# Designing a nanobody against a Rhodococcus PH domain-containing protein

The target is a PH domain-containing protein from Rhodococcus wratislaviensis.

Target sequence: MLTCNSSDDHKDWVDLVLNTTGIREIYGAQRPSLSGADLHEIRLDRHATSALIRCDLADYPANPPRKYSQRGCNTVQIVLALSEISSLSITGWASTMSVDLAIEPGPDGFTLTCRAVPQLDITARWITLTKISAHRNALRGTG

Starting nanobody, numbered sequentially: EVQLVESGGGVVQPGGSLRLSCVASRIIPLGPFMAWYRQTPGNQRDWLATISIGGVAWYADSVKGRFTVSRDNAKNTVYLQMNSLRPEDTALYYCRDFQNNYWGQGTLVTVSS

Predicted complex (target, then binder):
């Protein structure tokens, strides 16, 4: 008898950041991933030792808000604010960056990582979801 | 001024259990992410567990399966249930509010026969 053990305690990134009511309402039980994200911008600000990360999510909600459907949207974009950064490493840069972002809790807060281009390792005391928007990405077209 | 107060430490035999509490001031409630640490003399503080406002928890490998963090937001309190205690768990235990960066004064746990 083969038994599948589902005891892995899988924590999605939405459990690790502040201000997630909106994204949870948009995606419901779907829980969007930061894998395959299209990274548009990293903005660094020494005030409050902060960074903003703007990216398009690979996953689109199965039951999108009516306003997104009425506008013909197929892509959700988010902005994450990393606050009180204690370490920061960014290596590599390109005009198009498809990335697998991960957030992990640890002793000094939360670490955002990416292992491709760019290679990212940023530790912040907390991370906030500051913006959710939607648009149409023509490359994801209707087929 | 004191923002977080730990309690529930004491002396316990190996294999025993203790429940620690961390109460936040009425003025500044528990933050969205609360954590427990411990420290022995001459060493850096070791992170043990973090818990979100929604009750989702993460643990260091050294305590996973033995320690459980929980929170009661209505009582402004975080708990650390420690089971199967070992002599190496002897330490001063601290809670921390990540967002406000407040630490408690600590509560001493001694595991000895």
């Amino acid at each position: 008898m083969l038994t599948c053990n589902s005891s892995d305690d899988h924590k999605d990134w939405v459990d690790l950041v502040l201000n997630t009511t909106g994204i949870r309402e948009i995606y419901g039980a779907q829980r969007p991933s930061l894998s395959g994200a299209d990274l548009h911008e990293i903005r660094l600000d020494r005030h409050a030792t902060s960074a903003l990360i703007r990216c398009d999510l690979a996953d689109y909600p199965a039951n999108p808000p009516r306003k997104y459907s009425q506008r013909g949207c197929n892509t959700v974009q988010i902005v994450l604010a990393l606050s009180e950064i204690s370490s920061l490493s960014i290596t590599g840069w390109a005009s198009t960056m498809s990335v697998d972002l991960a957030i992990e809790p640890g002793p000094d807060g939360f670490t955002l990582t990416c292992r491709a281009v760019p290679q990212l390792d940023i530790t912040a005391r907390w991370i906030t979801l500051t913006k959710i928007s939607a648009h149409r990405n023509a490359l994801r077209g209707t087929g | 001024e004191v923002q977080l107060v730990e309690s529930g430490g004491g002396v316990v035999q190996p294999g025993g259990s203790l429940r620690l509490s961390c109460v936040a001031s009425r003025i500044i409630p528990l933050g969205p992410f609360m954590a427990w640490y411990r420290q022995t003399p001459g060493n850096q503080r070791d992170w043990l567990a973090t818990i979100s406002i929604g009750g989702v928890a993460w643990y260091a490998d050294s305590v996973k399966g033995r320690f459980t963090v929980s929170r009661d937001n209505a009582k402004n309190t975080v708990y650390l249930q420690m089971n199967s205690l070992r002599p190496e768990d002897t330490a001063l235990y601290y809670c921390r509010d990540f967002q406000n960066n407040y630490w408690g004064q600590g509560t001493l746990v001694t595991v000895s026969s």

All structures and binding outcomes here are computed predictions, not measurements.

## 1. Q99Y

Predicted affinity rises with Q99Y. In the binder's CDR3 loop, glutamine rests against target W126, while tyrosine reaches both W126 and L18. Its broad ring probably covers this hydrophobic patch more fully. The variant becomes the running best.

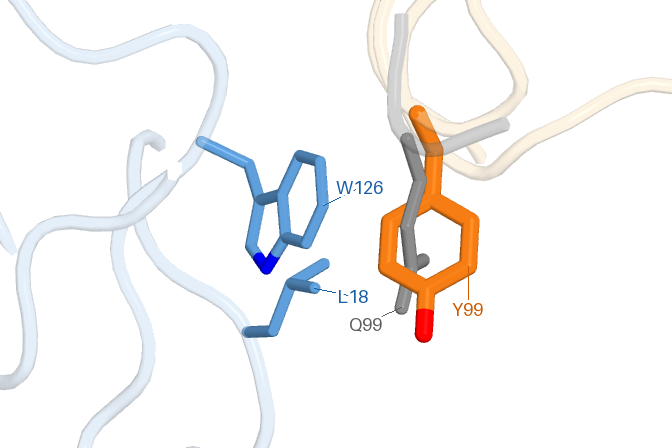
Q99Y beside target L18 and W126, with the old side chain gray, the new one orange and target residues blue. Only one of the repeated predictions is pictured each time, with dashes for its possible hydrogen bonds; the description keeps to bonds found in a majority of the models.

## 2. P29S + Y99L

With P29S + Y99L, predicted affinity falls. Leucine still meets target L18 and W126, and position 29 in CDR1 has no lasting contact either way. Elsewhere, binder W58 loses target D15, and binder R96 approaches the similarly charged target R125. These changes may contribute, but neither mutation can be singled out. Both are dropped.

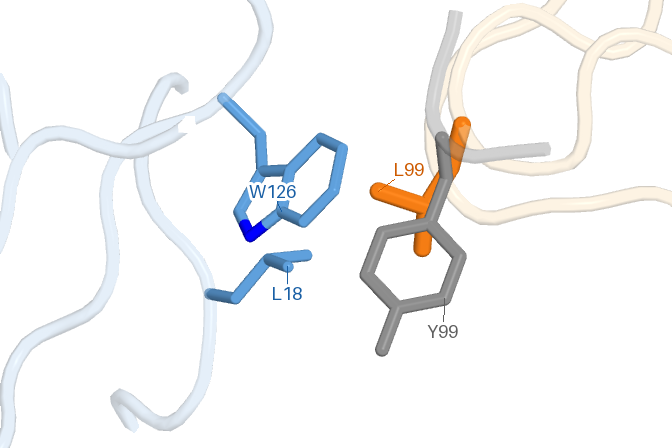
Y99L with target L18 and W126.

## 3. V56I + Y59W

The CDR2 pair V56I + Y59W raises predicted affinity. As the binder shifts, I56 retains target D15 but loses K11. W59 lies against target C4, N5 and S6, where tyrosine had no steady partner, and binder F98 adds packing against target R125. The extra contact plausibly outweighs repulsion between binder R96 and R125. Both mutations carry forward.

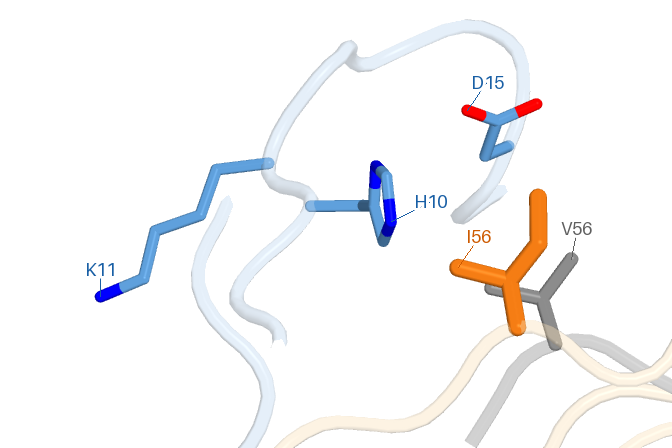
V56I with target H10, K11 and D15.

## 4. I53W + G54E

Predicted affinity rises with I53W + G54E. Both CDR2 positions only graze target L2, before and after, so the contacts do not explain the gain. The pair joins the running best.

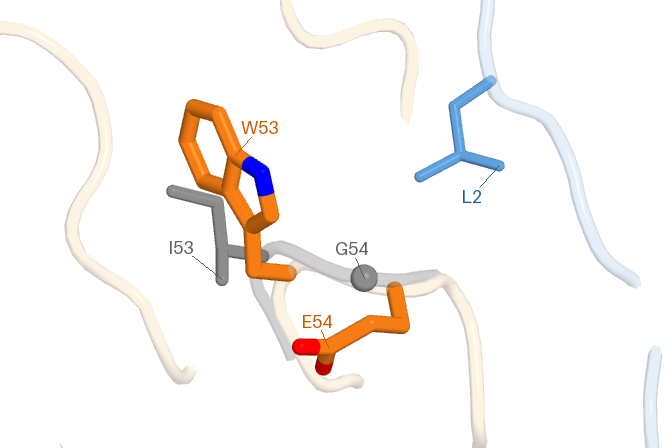
G54E and I53W near target L2.

## 5. I51L + I56L + R96K

I51L + I56L + R96K leaves predicted affinity essentially unchanged. Position 51 stays clear of the target. In a shifted pose, L56 keeps target D15 and trades H10 for K11, while K96 avoids the arginine's closeness to target R125. Binder E54 forms a salt bridge with target R24 but also nears the negative D15. Gains and losses may cancel, and the running best stands.

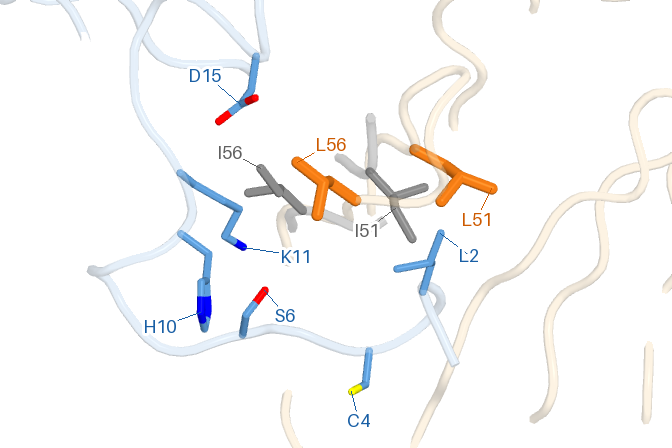
I56L and I51L with target residues including H10, K11 and D15.

## 6. G55L + Y99R

Predicted affinity falls sharply for G55L + Y99R. Leucine loses the glycine's faint contact with target L2 and C4, and arginine keeps W126 but gives up L18. The binder moves, and its framework Y37 no longer packs against target P107. New salt bridges, from binder E54 to target R24 and binder R96 to target D108, apparently cannot make up for the lost packing. The variant is discarded.

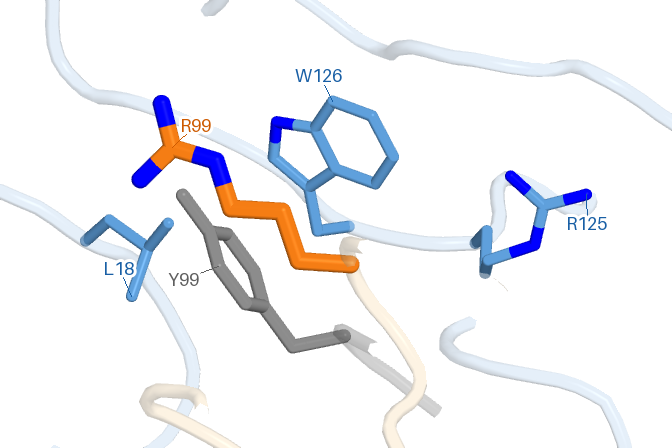
Y99R with target L18, R125 and W126.

## 7. F33V + I56N + Y99W

F33V + I56N + Y99W brings a large fall in predicted affinity. In CDR1, F33 spans target L16, L18 and F110, whereas the smaller valine merely brushes D15. N56 hydrogen-bonds to D15 in place of packing, and W99 leaves target W126 for V17, L18 and F110. Removing a ring from the hydrophobic centre is a likely cost, although this variant does not isolate it. None is kept.

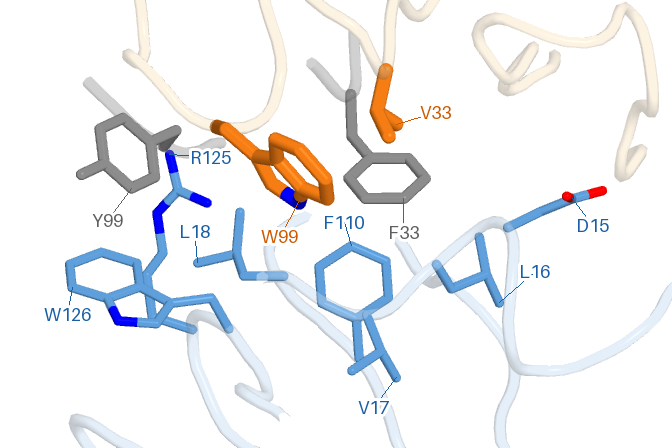
Y99W and F33V with target residues including L16, V17, L18, F110 and W126.

## 8. P32Y + F98L + Y99K

For P32Y + F98L + Y99K, predicted affinity rises. Y32 meets target L18, as proline did. With a shift in pose, L98 packs against target F110 rather than G109 and R125, while keeping its backbone hydrogen bond to R125. K99 retains target L18 and W126, presumably through the hydrocarbon part of its side chain, so a ring is not essential there. The credit cannot be divided, and all three enter the running best.

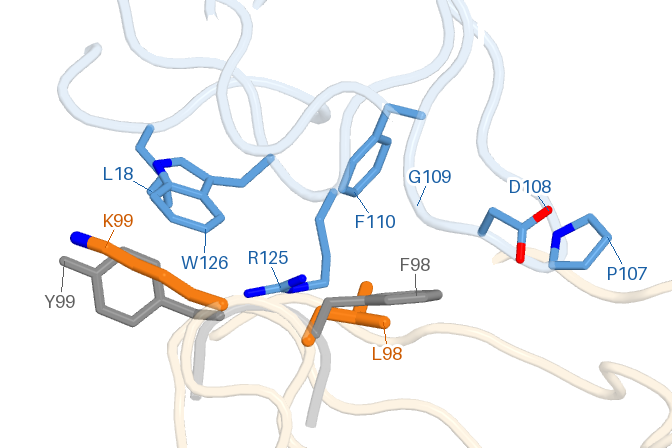
F98L and Y99K with target residues including L18, F110, R125 and W126.

## 9. T50S + E54W

Predicted affinity drops steeply with T50S + E54W. Neither original residue has a steady target contact, nor does S50, but W54 leans on target R24. The binder repositions, gaining contacts with target K11 while its W47 loses G106 and its I56 loses H10. The bulky ring may draw CDR2 into a poorer fit, though the serine could also matter. The running best is unchanged.

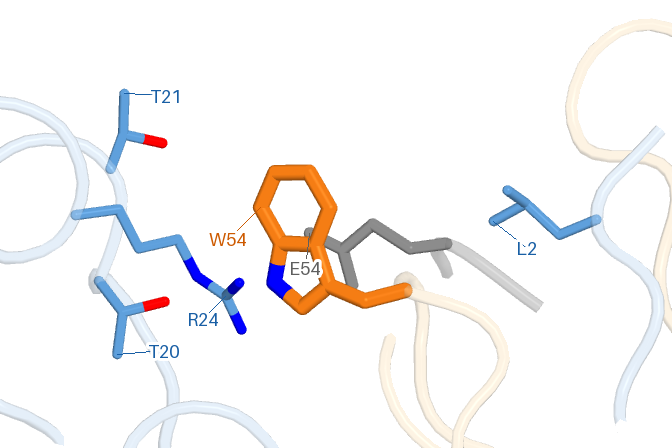
E54W with target L2, T20, T21 and R24.

## 10. I56V + L98F

Restoring two starting residues, I56V + L98F, lowers predicted affinity markedly. The shorter V56 keeps target H10 but loses D15. F98 adds target G109 while retaining F110 and the backbone bond to R125, and the shifted pose puts binder E54 near the like-charged D15. Both residues served in earlier designs, so their value probably depends on their neighbours. I56 and L98 stay.

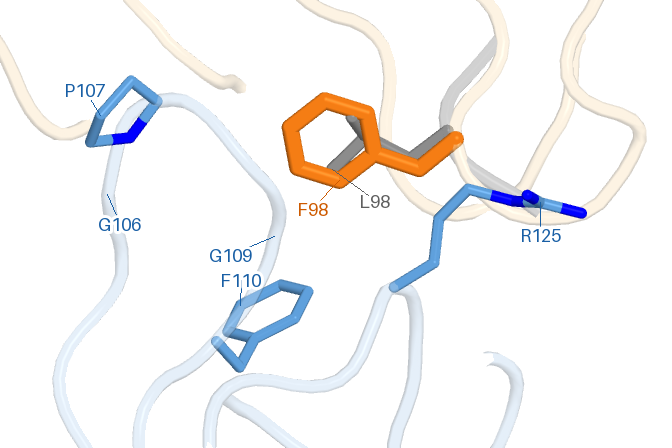
L98F with target residues including G109, F110 and R125.

## 11. R96K + L98Y

R96K + L98Y causes a severe fall in predicted affinity. No reliable binding arrangement emerges, so new contacts cannot be assigned. K96 was tolerated in variant 5, which casts suspicion on the larger, more polar tyrosine replacing leucine beside target F110. The background has changed since then, however. Neither mutation is retained.

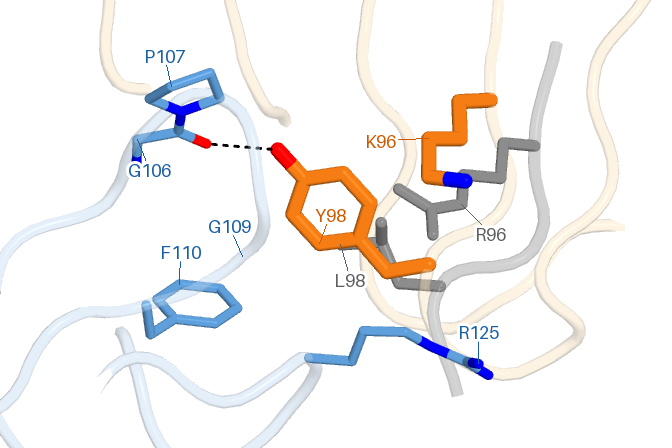
L98Y and R96K with target residues including P107, F110 and R125.

## 12. S52K + I56Y

Predicted affinity is much lower with S52K + I56Y. Where serine only skims target D15, lysine hydrogen-bonds to its backbone but brings a positive charge near target R24. Y56 keeps target H10 and exchanges D15 for N5. Repulsion and lost packing at D15 may outweigh the added contacts, and the pair is set aside.

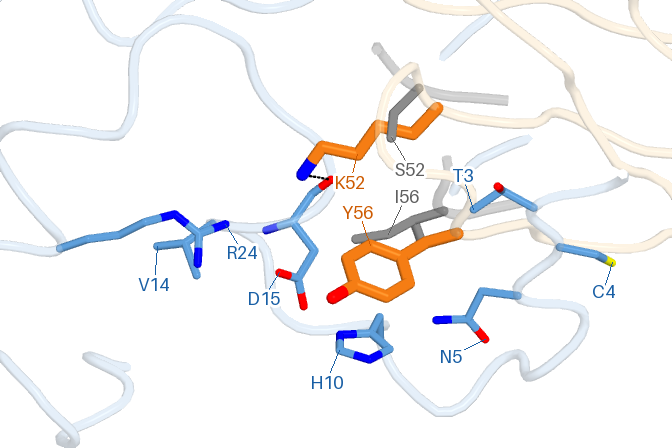
I56Y and S52K with target residues including N5, H10, D15 and R24.

## 13. F33L + S52D

With F33L + S52D, predicted affinity again falls heavily. The variant's placement is too uncertain to read contacts from. Leucine may fill the space among target L16, L18 and F110 less well than phenylalanine, and aspartate could be repelled by target D15. Both are rejected.

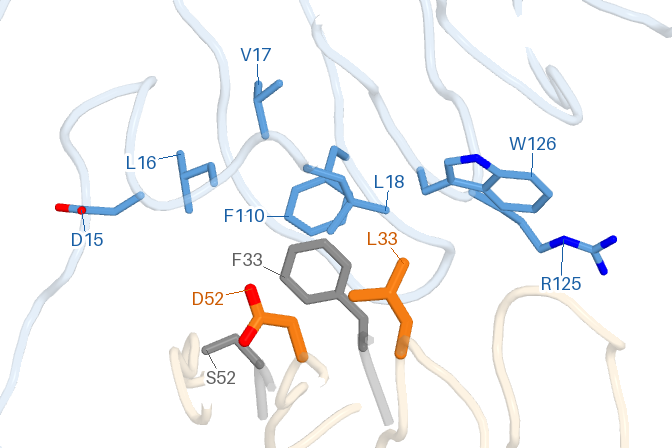
F33L and S52D with target residues including D15, L16, L18 and F110.

## 14. T50S + G55F

T50S + G55F lowers predicted affinity. Position 50 still has no steady partner, and F55 gains only a glancing contact with target T3 and C4. The pose changes, moving binder I56 from target H10 to K11 and placing binder E54 near both R24 and D15. Glycine may allow a loop shape that larger residues resist, but T50S also appeared in an earlier fall. The running best holds.

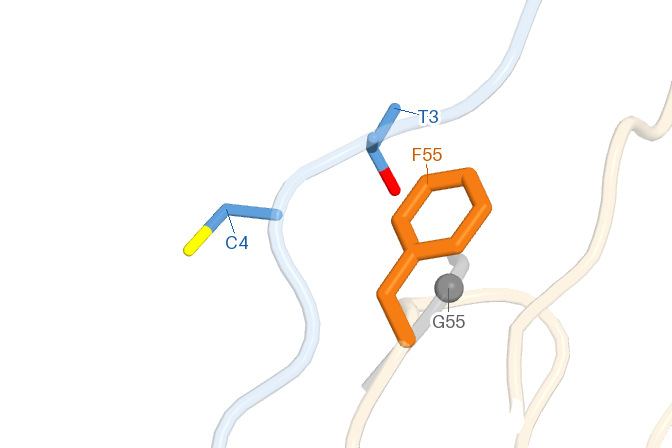
G55F near target T3 and C4.

## 15. F33N + R96E + K99I

A steep fall in predicted affinity follows F33N + R96E + K99I. The binder has no dependable modelled position. Glutamate might be expected to suit target R125, but any such benefit is unseen. Asparagine is a poor chemical match for the hydrophobic patch under F33, and isoleucine may not bridge target L18 and W126 as lysine does. Nothing carries forward.

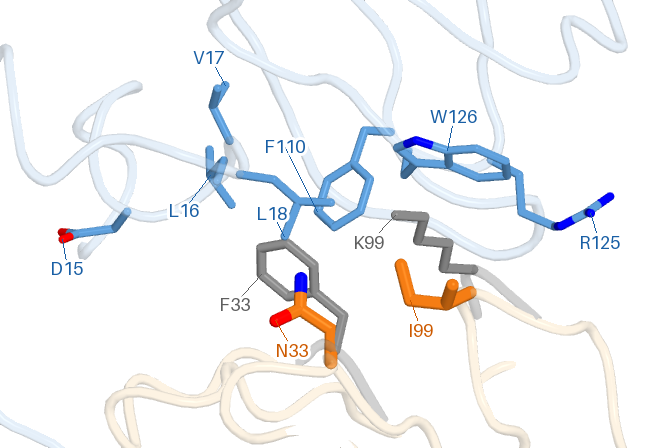
F33N and K99I laid onto the earlier design's pose, with target residues including L16, L18, F110 and W126.

## 16. Y32L + G55M + I56E

Predicted affinity falls a long way with Y32L + G55M + I56E. Without a trustworthy pose, the causes remain conjecture. Glutamate puts a negative charge where isoleucine lay against target D15, methionine may constrain CDR2, and leucine removes the ring beside target L18. The variant is not kept.

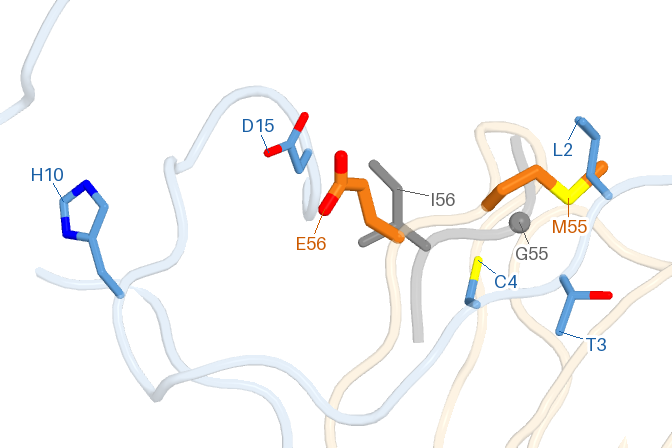
I56E and G55M with target residues including C4, H10 and D15.

## The best design

Variant 8 is the best overall, with a confidently modelled interface and predicted affinity far above the start. It carries P32Y + I53W + G54E + V56I + Y59W + F98L + Q99K.

Final sequence: EVQLVESGGGVVQPGGSLRLSCVASRIIPLGYFMAWYRQTPGNQRDWLATISWEGIAWWADSVKGRFTVSRDNAKNTVYLQMNSLRPEDTALYYCRDLKNNYWGQGTLVTVSS

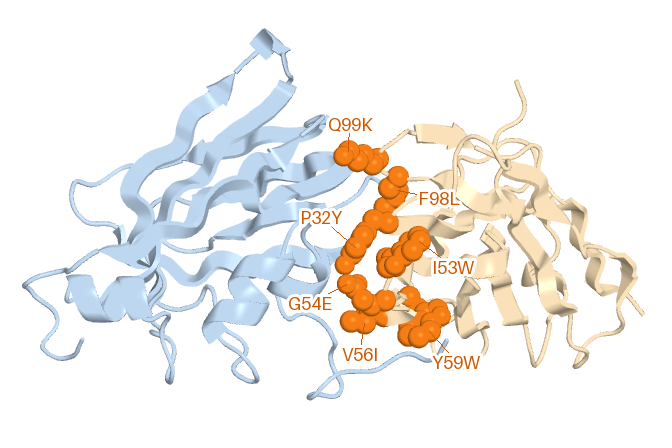
The final complex, with the target pale blue, the binder pale orange and side chains that differ from the start as orange spheres.

## What this target wants

The predictions favor hydrophobic coverage of target L16, L18, F110 and W126. Binder F33 lies at the centre, and every variant replacing it fares much worse, though always alongside other mutations. Y32 flanks target L18. Position 99 does well with tyrosine or lysine spanning L18 and W126, although reaching both is no guarantee. L98 meets F110 and hydrogen-bonds through its backbone to target R125, against which binder N101 also rests.

The aromatic binder residues Y37, W47 and W58, never varied, cover target P105 to P107. Y37 hydrogen-bonds to the backbone of P107, and W58 to that of H10 while also lying against D15 and L16. Position 56 appears to prefer a medium-sized aliphatic side chain, isoleucine or perhaps leucine, beside target D15.

The predictions argue against smaller residues at binder position 33, charge at 52, bulk at 55 and polar side chains at 56, although all this evidence comes from combined mutations. They favor preserving the existing packing over trading it for a new salt bridge or hydrogen bond.